# Mutations in a minibinder modelled against the amidase AmpD

A tryptophan, with its broad two-ring side chain, stands out on a loop-rich surface of 1,6-anhydro-N-acetylmuramyl-L-alanine amidase AmpD from Pseudomonadota. This enzyme was the target for a 63-residue minibinder. All structures and effects on binding described here came from prediction, and none from experiment.

Target sequence: MWLDEGWIEEDWVHRLQSPNQDARPMGTVIDTLVVHCISLPERGRDTSLITDLFLNRLDCHAHPSFGELIGLHVSSHFLIDRDGSITQFVSCEKRAWHAGISSAMYRSNFNHFSIGIELLGDIYTPFEGAQYASLKRLALELQARYPLKYAMAHSEIAPTRKTDPGPFFDWKGLRKSNTYELQIDGL

Starting binder: MRRRSDFLTPEQEEVFRLYVRRTRDVPESVLVNYAVELSRKPHVTEEDRQYLRDIIAEVLAEQ

Predicted complex (target, then binder):
């Protein structure tokens, strides 16, 4: 199946468009995957709270820890649930708002040229096998469409400011050892 | 032979210390392996691993 206008038209990807998006700069080459993790509250597993956040529907008074989210407009291109279910919120041709202030490899503003992938989870807990399987499937589909060169952590593009996806995320199936270079299971 | 400060850059060490502070209940071996990935080094000696364990001990002692 093909990406049509930056959306994956497959039954294994649920489409749920977020308003938190805008145009990428003209002439941008989409060459980077950025991997995140997210949970609300911290260590929570309720996917609907993440969906609500990305759709501007989260009740920020529902939990004390949501106070820091008041006034934030954020999104990612994809969310991978614990069971491996994938939701796409933003066309890959468009900019999602996932990276924030970011700098690495003599580049900045990673929202401009990257695709953001969130895994439901936290930095204290291993990710599920189903999440890695879905991430691989997703990365292969994106690699077939875009000139992807790099896979990087949010913590690597925003060092000290961000810590996700954390020490439990296993990079072996997504990039060459000791580099940022995308390499999906030796393919 | 690698000197202690040469294994991680100052920025990499700062990131590693942050992770240790945030992940207190994570096993030391997981944190050491994370730092090895962070370093981007193809070879890691026992001296390098001891340096990483020393950082973990320093950070945990701060708290």
């Amino acid at each position: 199946m093909w990406l049509d206008e930056g959306w994956i038209e497959e039954d294994w990807v649920h489409r749920l468009q977020s308003p938190n998006q805008d145009a990428r700069p003209m002439g941008t080459v989409i060459d980077t995957l950025v991997v995140h993790c997210i949970s609300l509250p911290e260590r929570g597993r309720d996917t609907s709270l993440i969906t609500d956040l990305f759709l501007n529907r989260l009740d920020c008074h529902a939990h004390p820890s949501f106070g820091e989210l008041i006034g934030l407009h954020v999104s990612s291109h994809f969310l991978i649930d614990r069971d491996g279910s994938i939701t796409q919120f933003v066309s890959c041709e468009k900019r999602a708002w996932h990276a924030g202030i970011s700098s690495a490899m003599y580049r900045s503003n990673f929202n401009h040229f990257s695709i953001g992938i969130e895994l439901l989870g936290d930095i204290y807990t291993p990710f599920e096998g189903a999440q890695y399987a879905s991430l691989k499937r997703l990365a292969l589909e994106l690699q077939a469409r875009y000139p992807l060169k790099y896979a990087m952590a949010h913590s690597e593009i925003a060092p000290t400011r961000k810590t996700d996806p954390g020490p439990f995320f296993d990079w072996k199936g997504l990039r060459k050892s000791n580099t940022y270079e995308l390499q999906i299971d030796g393919l | 032979m690698r000197r202690r400060s040469d294994f991680l850059t100052p920025e990499q060490e700062e990131v590693f210390r942050l992770y240790v502070r945030r992940t207190r209940d994570v096993p030391e071996s997981v944190l050491v392996n994370y730092a090895v990935e962070l370093s981007r080094k193809p070879h890691v000696t026992e001296e390098d691993r001891q340096y990483l364990r020393d950082i973990i001990a320093e950070v945990l002692a701060e708290q």

Each step introduced one or two mutations into the current lead and was compared with it. The first lead was the starting binder, which could not be placed reliably on the target.

## 1. Thr23 to Phe

Binder Thr23, a loop residue with no assignable target partner, was replaced by an aromatic ring. Computed binding went down. The variant also lacked a dependable placement, so no contact could account for the decline.

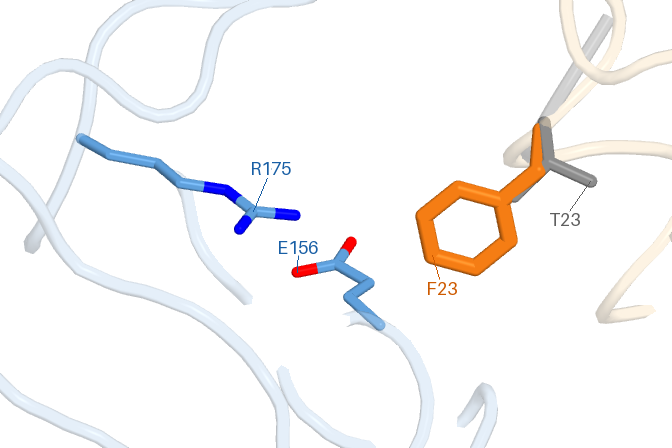
Thr23 to Phe near target Glu156 and Arg175, with the old binder overlaid on the new pose (old side chain gray, new one orange, target residues blue). In every panel, a dashed line is a polar contact in that particular model; only those that persist from model to model count as bonds in the text.

## 2. Pro27 to Ala and Leu31 to Val

These mutations removed a rigid proline from a binder loop and shortened a side chain in helix 2. Neither original residue had established contacts. The variant was inferior by the score, and its position on the target remained uncertain.

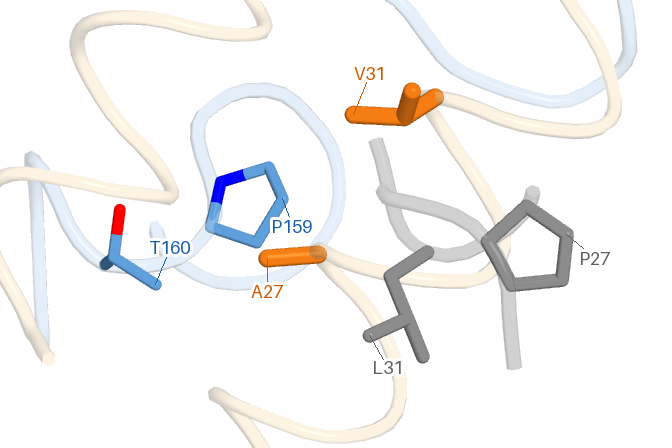
Pro27 to Ala and Leu31 to Val with target Pro159 and Thr160, the old binder superposed on the new pose.

## 3. Tyr19 to Ile and Val26 to Asn

An aromatic residue in binder helix 1 became aliphatic, and a nonpolar loop residue became polar. Neither had a known partner. The pair was predicted to destabilize the complex. No reliable binding mode emerged, and the two effects could not be separated.

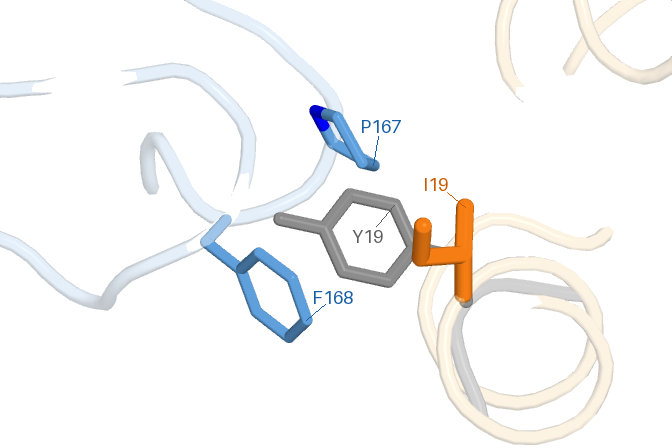
Tyr19 to Ile with target Pro167 and Phe168, the old binder overlaid on the new pose.

## 4. Thr23 to Ala

Binder Thr23, still without defined contacts, was trimmed to a methyl side chain. Computed binding was essentially unchanged, and the starting binder remained the lead. Alanine appeared to be tolerated, but alone it did not settle the binder on the target.

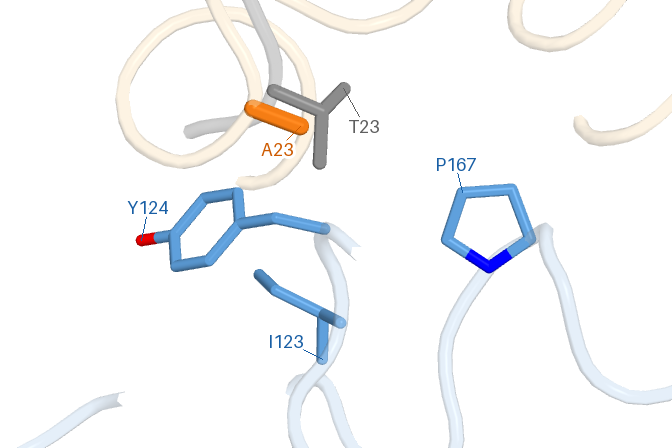
Thr23 to Ala beside target Ile123, Tyr124 and Pro167.

## 5. Leu18 to Ala and Lys41 to Tyr

Binder Leu18 in helix 1 lost most of its side chain, while the loop residue Lys41 exchanged its charge for a ring. No partners were known for either. This variant was a poorer predicted binder, and its placement was too uncertain to show why.

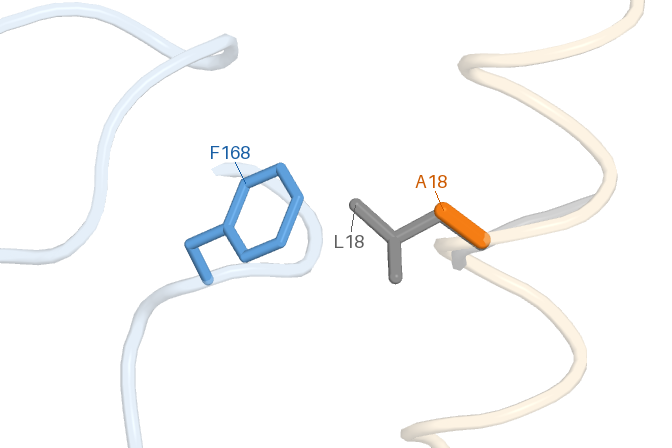
Leu18 to Ala near target Phe168, the old binder superposed on the new pose.

## 6. Thr23 to Asn and Arg40 to Trp

Two binder loop residues without established contacts were changed, one to an amide and the other to a bulky indole. Computed binding fell. The model again found no convincing arrangement of the two proteins.

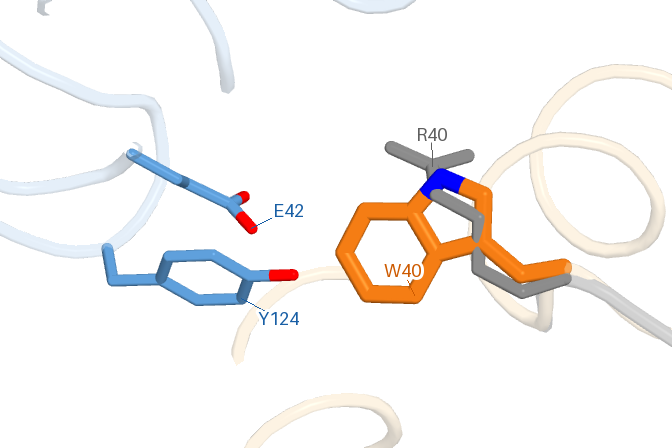
Arg40 to Trp with target Glu42 and Tyr124, the old binder overlaid on the new pose.

## 7. Glu14 to Thr and Thr23 to Phe

Phenylalanine at binder position 23 was paired with removal of a negative charge from helix 1, where Glu14 likewise had no defined partner. The combination was inferior by the score and could not be placed with confidence. Thr14 thus failed to offset the cost seen with Phe23 alone.

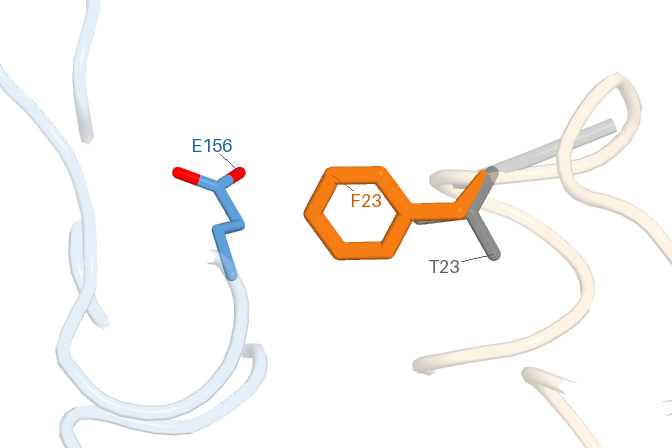
Thr23 to Phe near target Glu156, the old binder superposed on the new pose.

## 8. Leu18 to Arg

Binder Leu18, whose contacts were still undetermined, gave way to a long, positively charged residue. The mutation was predicted to destabilize the complex. Leucine seemed preferable here, although no trustworthy geometry was available to explain the preference.

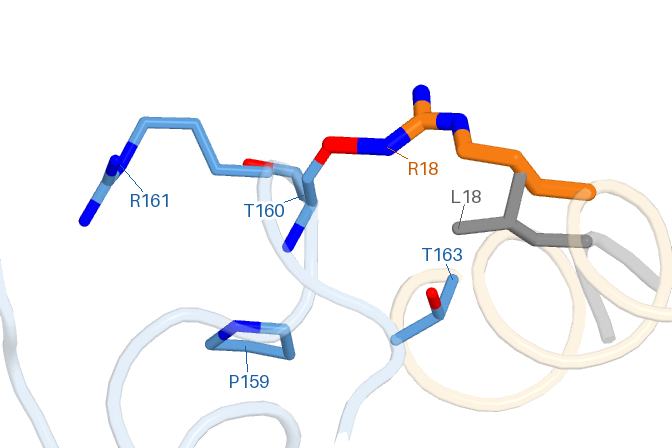
Leu18 to Arg with target Pro159, Thr160, Arg161 and Thr163.

## 9. Val15 to Ser and Thr23 to Ala

A small hydroxyl side chain replaced binder Val15 in helix 1, together with alanine at position 23. Neither old residue had assignable contacts. Computed binding went up, and this variant became the current lead.

The binder now adopted a defined pose. Ser15 lay against target Pro159 and hydrogen-bonded to its backbone, while Ala23 rested on target Tyr124. Because Ala23 alone had made little difference, the gain probably required Ser15, whose hydroxyl can form a bond that valine's side chain cannot. The two mutations may also have cooperated.

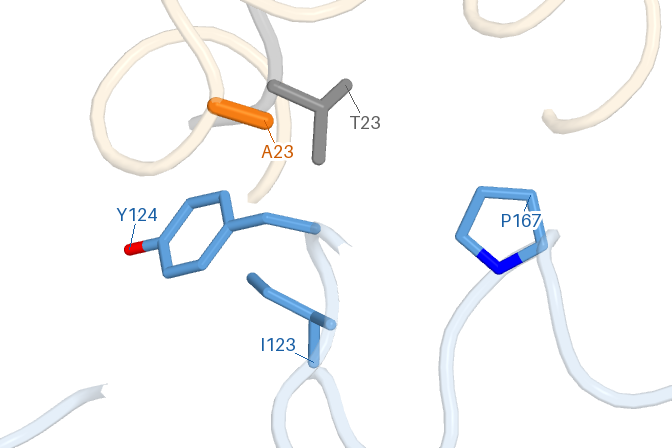
Thr23 to Ala shown with target Ile123, Tyr124 and Pro167.

## 10. Arg22 to Glu and Val26 to Leu

Binder Arg22 in helix 1 had formed a salt bridge with target Glu42, touched Ile123, and made a hydrogen bond to Thr163 and a backbone hydrogen bond with Tyr124. Binder Val26 had leaned on target Phe168. With the first reversed in charge and the second enlarged, the variant was a far poorer predicted binder.

The defined pose was lost. Repulsion between the new glutamate and target Glu42 was a plausible cause, but Leu26 may also have fitted badly.

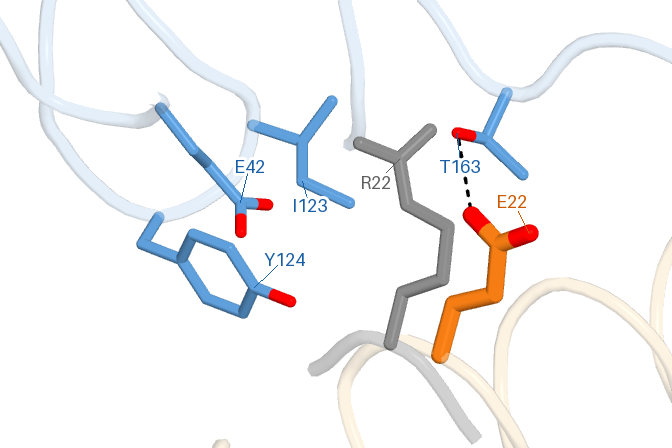
Arg22 to Glu with target Glu42, Ile123, Tyr124 and Thr163.

## 11. Glu11 to Val

Binder Glu11 in helix 1, which had lain against target Pro159, was exchanged for a compact hydrophobic residue. The variant was superior by the score and took over as the lead, retaining Ser15 and Ala23.

Val11 kept the Pro159 contact, and binder Leu18 gained one with target Thr160. A proline ring offers no partner for a negative charge, so valine probably matched it better and may have let the helix sit closer.

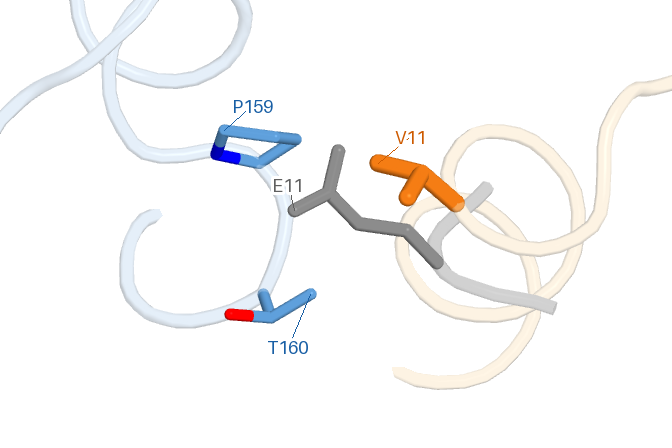
Glu11 to Val beside target Pro159 and Thr160.

## 12. Leu18 to His and Val26 to Ala

Binder Leu18 had spanned target Thr160, Arg161 and Thr163, and Val26 had touched target Phe168. Placing a polar ring at the first position and a methyl group at the second sent computed binding down sharply.

The binder could no longer be positioned reliably. Both mutations reduced hydrophobic surface at points of contact, so either could have contributed.

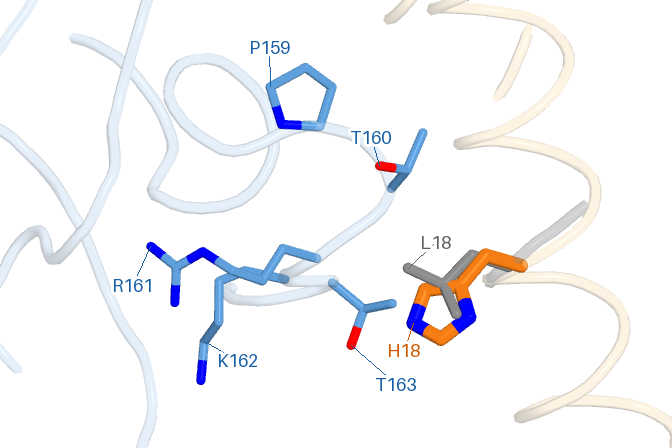
Leu18 to His with the target segment from Pro159 to Thr163.

## 13. Leu18 to Tyr and Pro42 to Lys

Tyrosine replaced binder Leu18 against target Thr160, Arg161 and Thr163. Lysine replaced binder Pro42, a loop residue that had only grazed target Asn178. The pair was predicted to destabilize the complex greatly.

Tyr18 nevertheless kept the leucine's partners, reached target Lys162 and hydrogen-bonded to the Arg161 backbone, while Lys42 remained peripheral. These contacts did not explain the loss. The ring may have been awkward to accommodate, or the binder loop may have needed its proline.

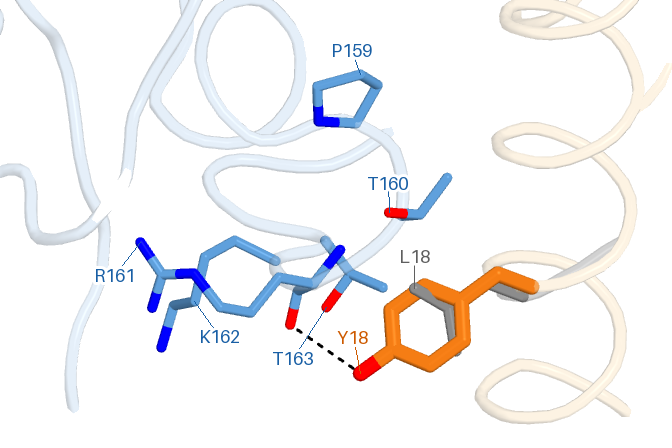
Leu18 to Tyr with target Pro159, Thr160, Arg161, Lys162 and Thr163.

## 14. Val26 to Phe and Arg40 to Lys

Binder Val26, next to target Phe168, was enlarged to a ring, and binder Arg40 became lysine. The arginine had formed a salt bridge with target Glu156 and touched Asn178 and Tyr180, while lying close to the similarly charged Arg175. The variant was far inferior by the score.

No dependable pose survived. Since lysine preserved the charge, crowding by Phe26 was a reasonable suspect, although neither mutation was tested alone.

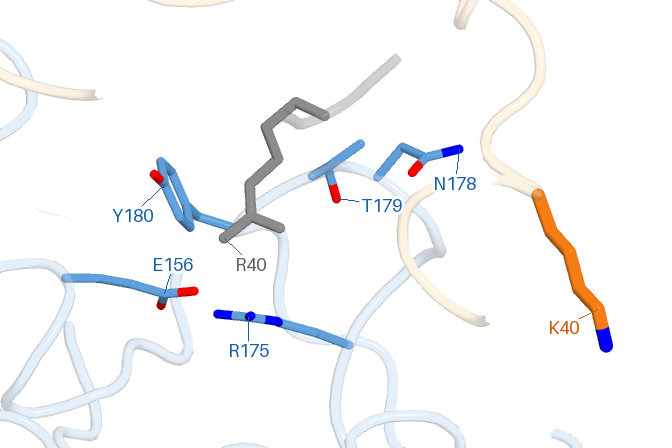
Arg40 to Lys with target Glu156, Arg175, Asn178, Thr179 and Tyr180, the variant overlaid on the earlier design's pose.

## 15. Val26 to Ala

Binder Val26, in contact with target Phe168, was shortened with no accompanying mutation. The result was a poorer predicted binder.

Ala26 made no persistent target contact, and the neighbouring binder Asp25 lost its salt bridge with target Arg43. Valine therefore probably both covered the aromatic ring and steadied the loop. Variants with Asn, Leu or Phe here had also declined, consistent with a narrow fit, though each carried a second mutation.

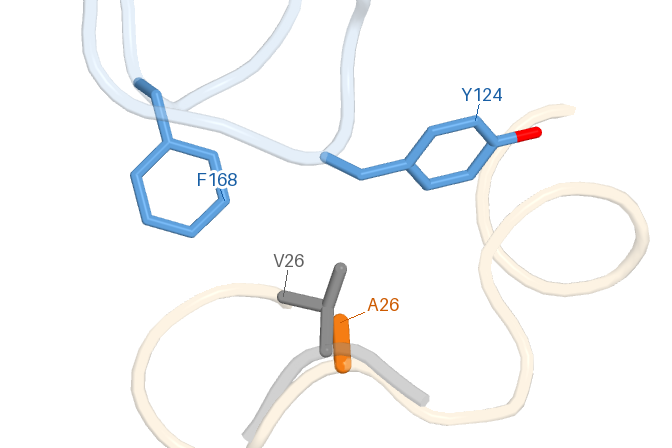
Val26 to Ala near target Tyr124 and Phe168.

## 16. Tyr19 to Ile and Arg40 to Leu

Binder Tyr19 had hydrogen-bonded to the backbone of target Ile123 and touched Ile123, Thr163 and Pro167. Binder Arg40 had paired with target Glu156, sat near Arg175 and contacted Asn178 and Tyr180. With both made aliphatic, computed binding went up substantially, and the variant became the current lead.

Ile19 retained Thr163 and Pro167, and Leu40 lay across Asn178, Thr179 and Tyr180. Binder Leu31 now reached target Pro167, while binder Arg22 lost its hydrogen bond to Thr163. Closer nonpolar packing and relief of repulsion from Arg175 may have outweighed the lost polar interactions. Neither mutation could be credited alone. The earlier decline with Ile19, in step 3, had involved Asn26 and a binder without a settled pose.

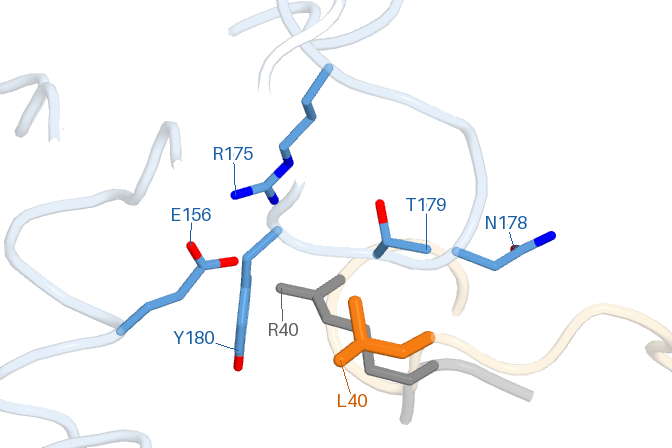
Arg40 to Leu with target Glu156, Arg175, Asn178, Thr179 and Tyr180.

## 17. Leu18 to Tyr and Tyr34 to Leu

Binder Leu18, touching target Thr160 and Thr163, became tyrosine. Binder Tyr34 in helix 2, which had covered target Gly166 and Pro167, became leucine. The exchange was predicted to destabilize the complex severely, and the lead was kept.

The pose became indeterminate. Tyr18 had now accompanied two large losses, suggesting a poor fit, but removing a flat ring from the glycine and proline surface could also have been costly.

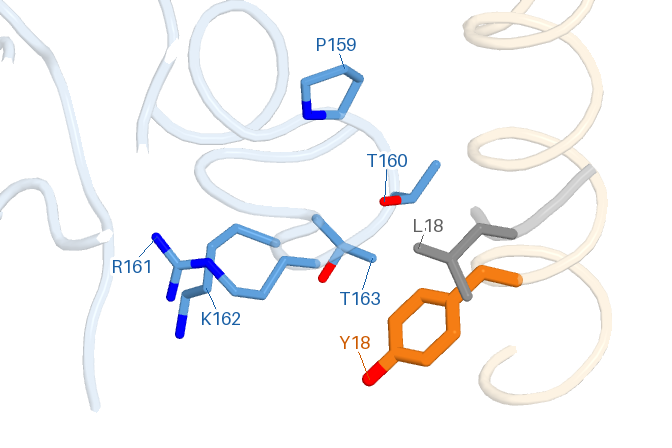
Leu18 to Tyr beside the target loop from Pro159 to Thr163.

## What the predictions favor against AmpD

The best design came from step 16 and carried Glu11 to Val, Val15 to Ser, Tyr19 to Ile, Thr23 to Ala and Arg40 to Leu. It was a far better predicted binder than the starting sequence, with a confidently modelled interface.

Final binder: MRRRSDFLTPVQEESFRLIVRRARDVPESVLVNYAVELSLKPHVTEEDRQYLRDIIAEVLAEQ

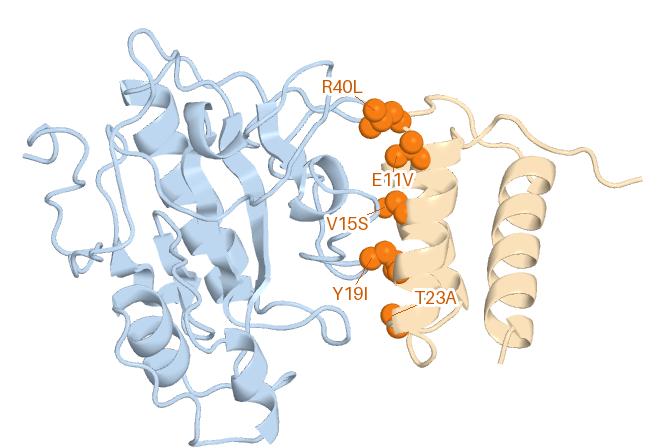
The final complex, with the target pale blue, the binder pale orange and side chains that differ from the start as orange spheres.

Along binder helix 1, the predictions favored a compact nonpolar residue at position 11 and a small hydrogen-bond donor at 15, both facing target Pro159. Binder Glu14 and Leu18 met target Thr160, while Leu18, Ile19 and Arg22 gathered around Thr163. In the following loop, the favored residues were a small alanine at 23 against target Tyr124 and valine at 26 against Phe168, with Asp25 pairing with target Arg43.

Target Pro167 was a hydrophobic hub, contacted by binder Ile19, Val30, Leu31 and Tyr34. Binder Glu37 lay against the target's tryptophan, Trp171, and formed a salt bridge with Arg175, although that position was never varied. At binder position 40, the best design placed an uncharged leucine against target Asn178 to Tyr180.

The predictions disfavored arginine at binder position 18, phenylalanine at 23 and alanine at 26. Rings at 18, larger or polar residues at 26, a negative charge at 22 and loss of the ring at 34 also accompanied declines, but only in paired mutations. Overall, the models favored closely fitting, mostly nonpolar side chains, supported by a few well-placed polar contacts.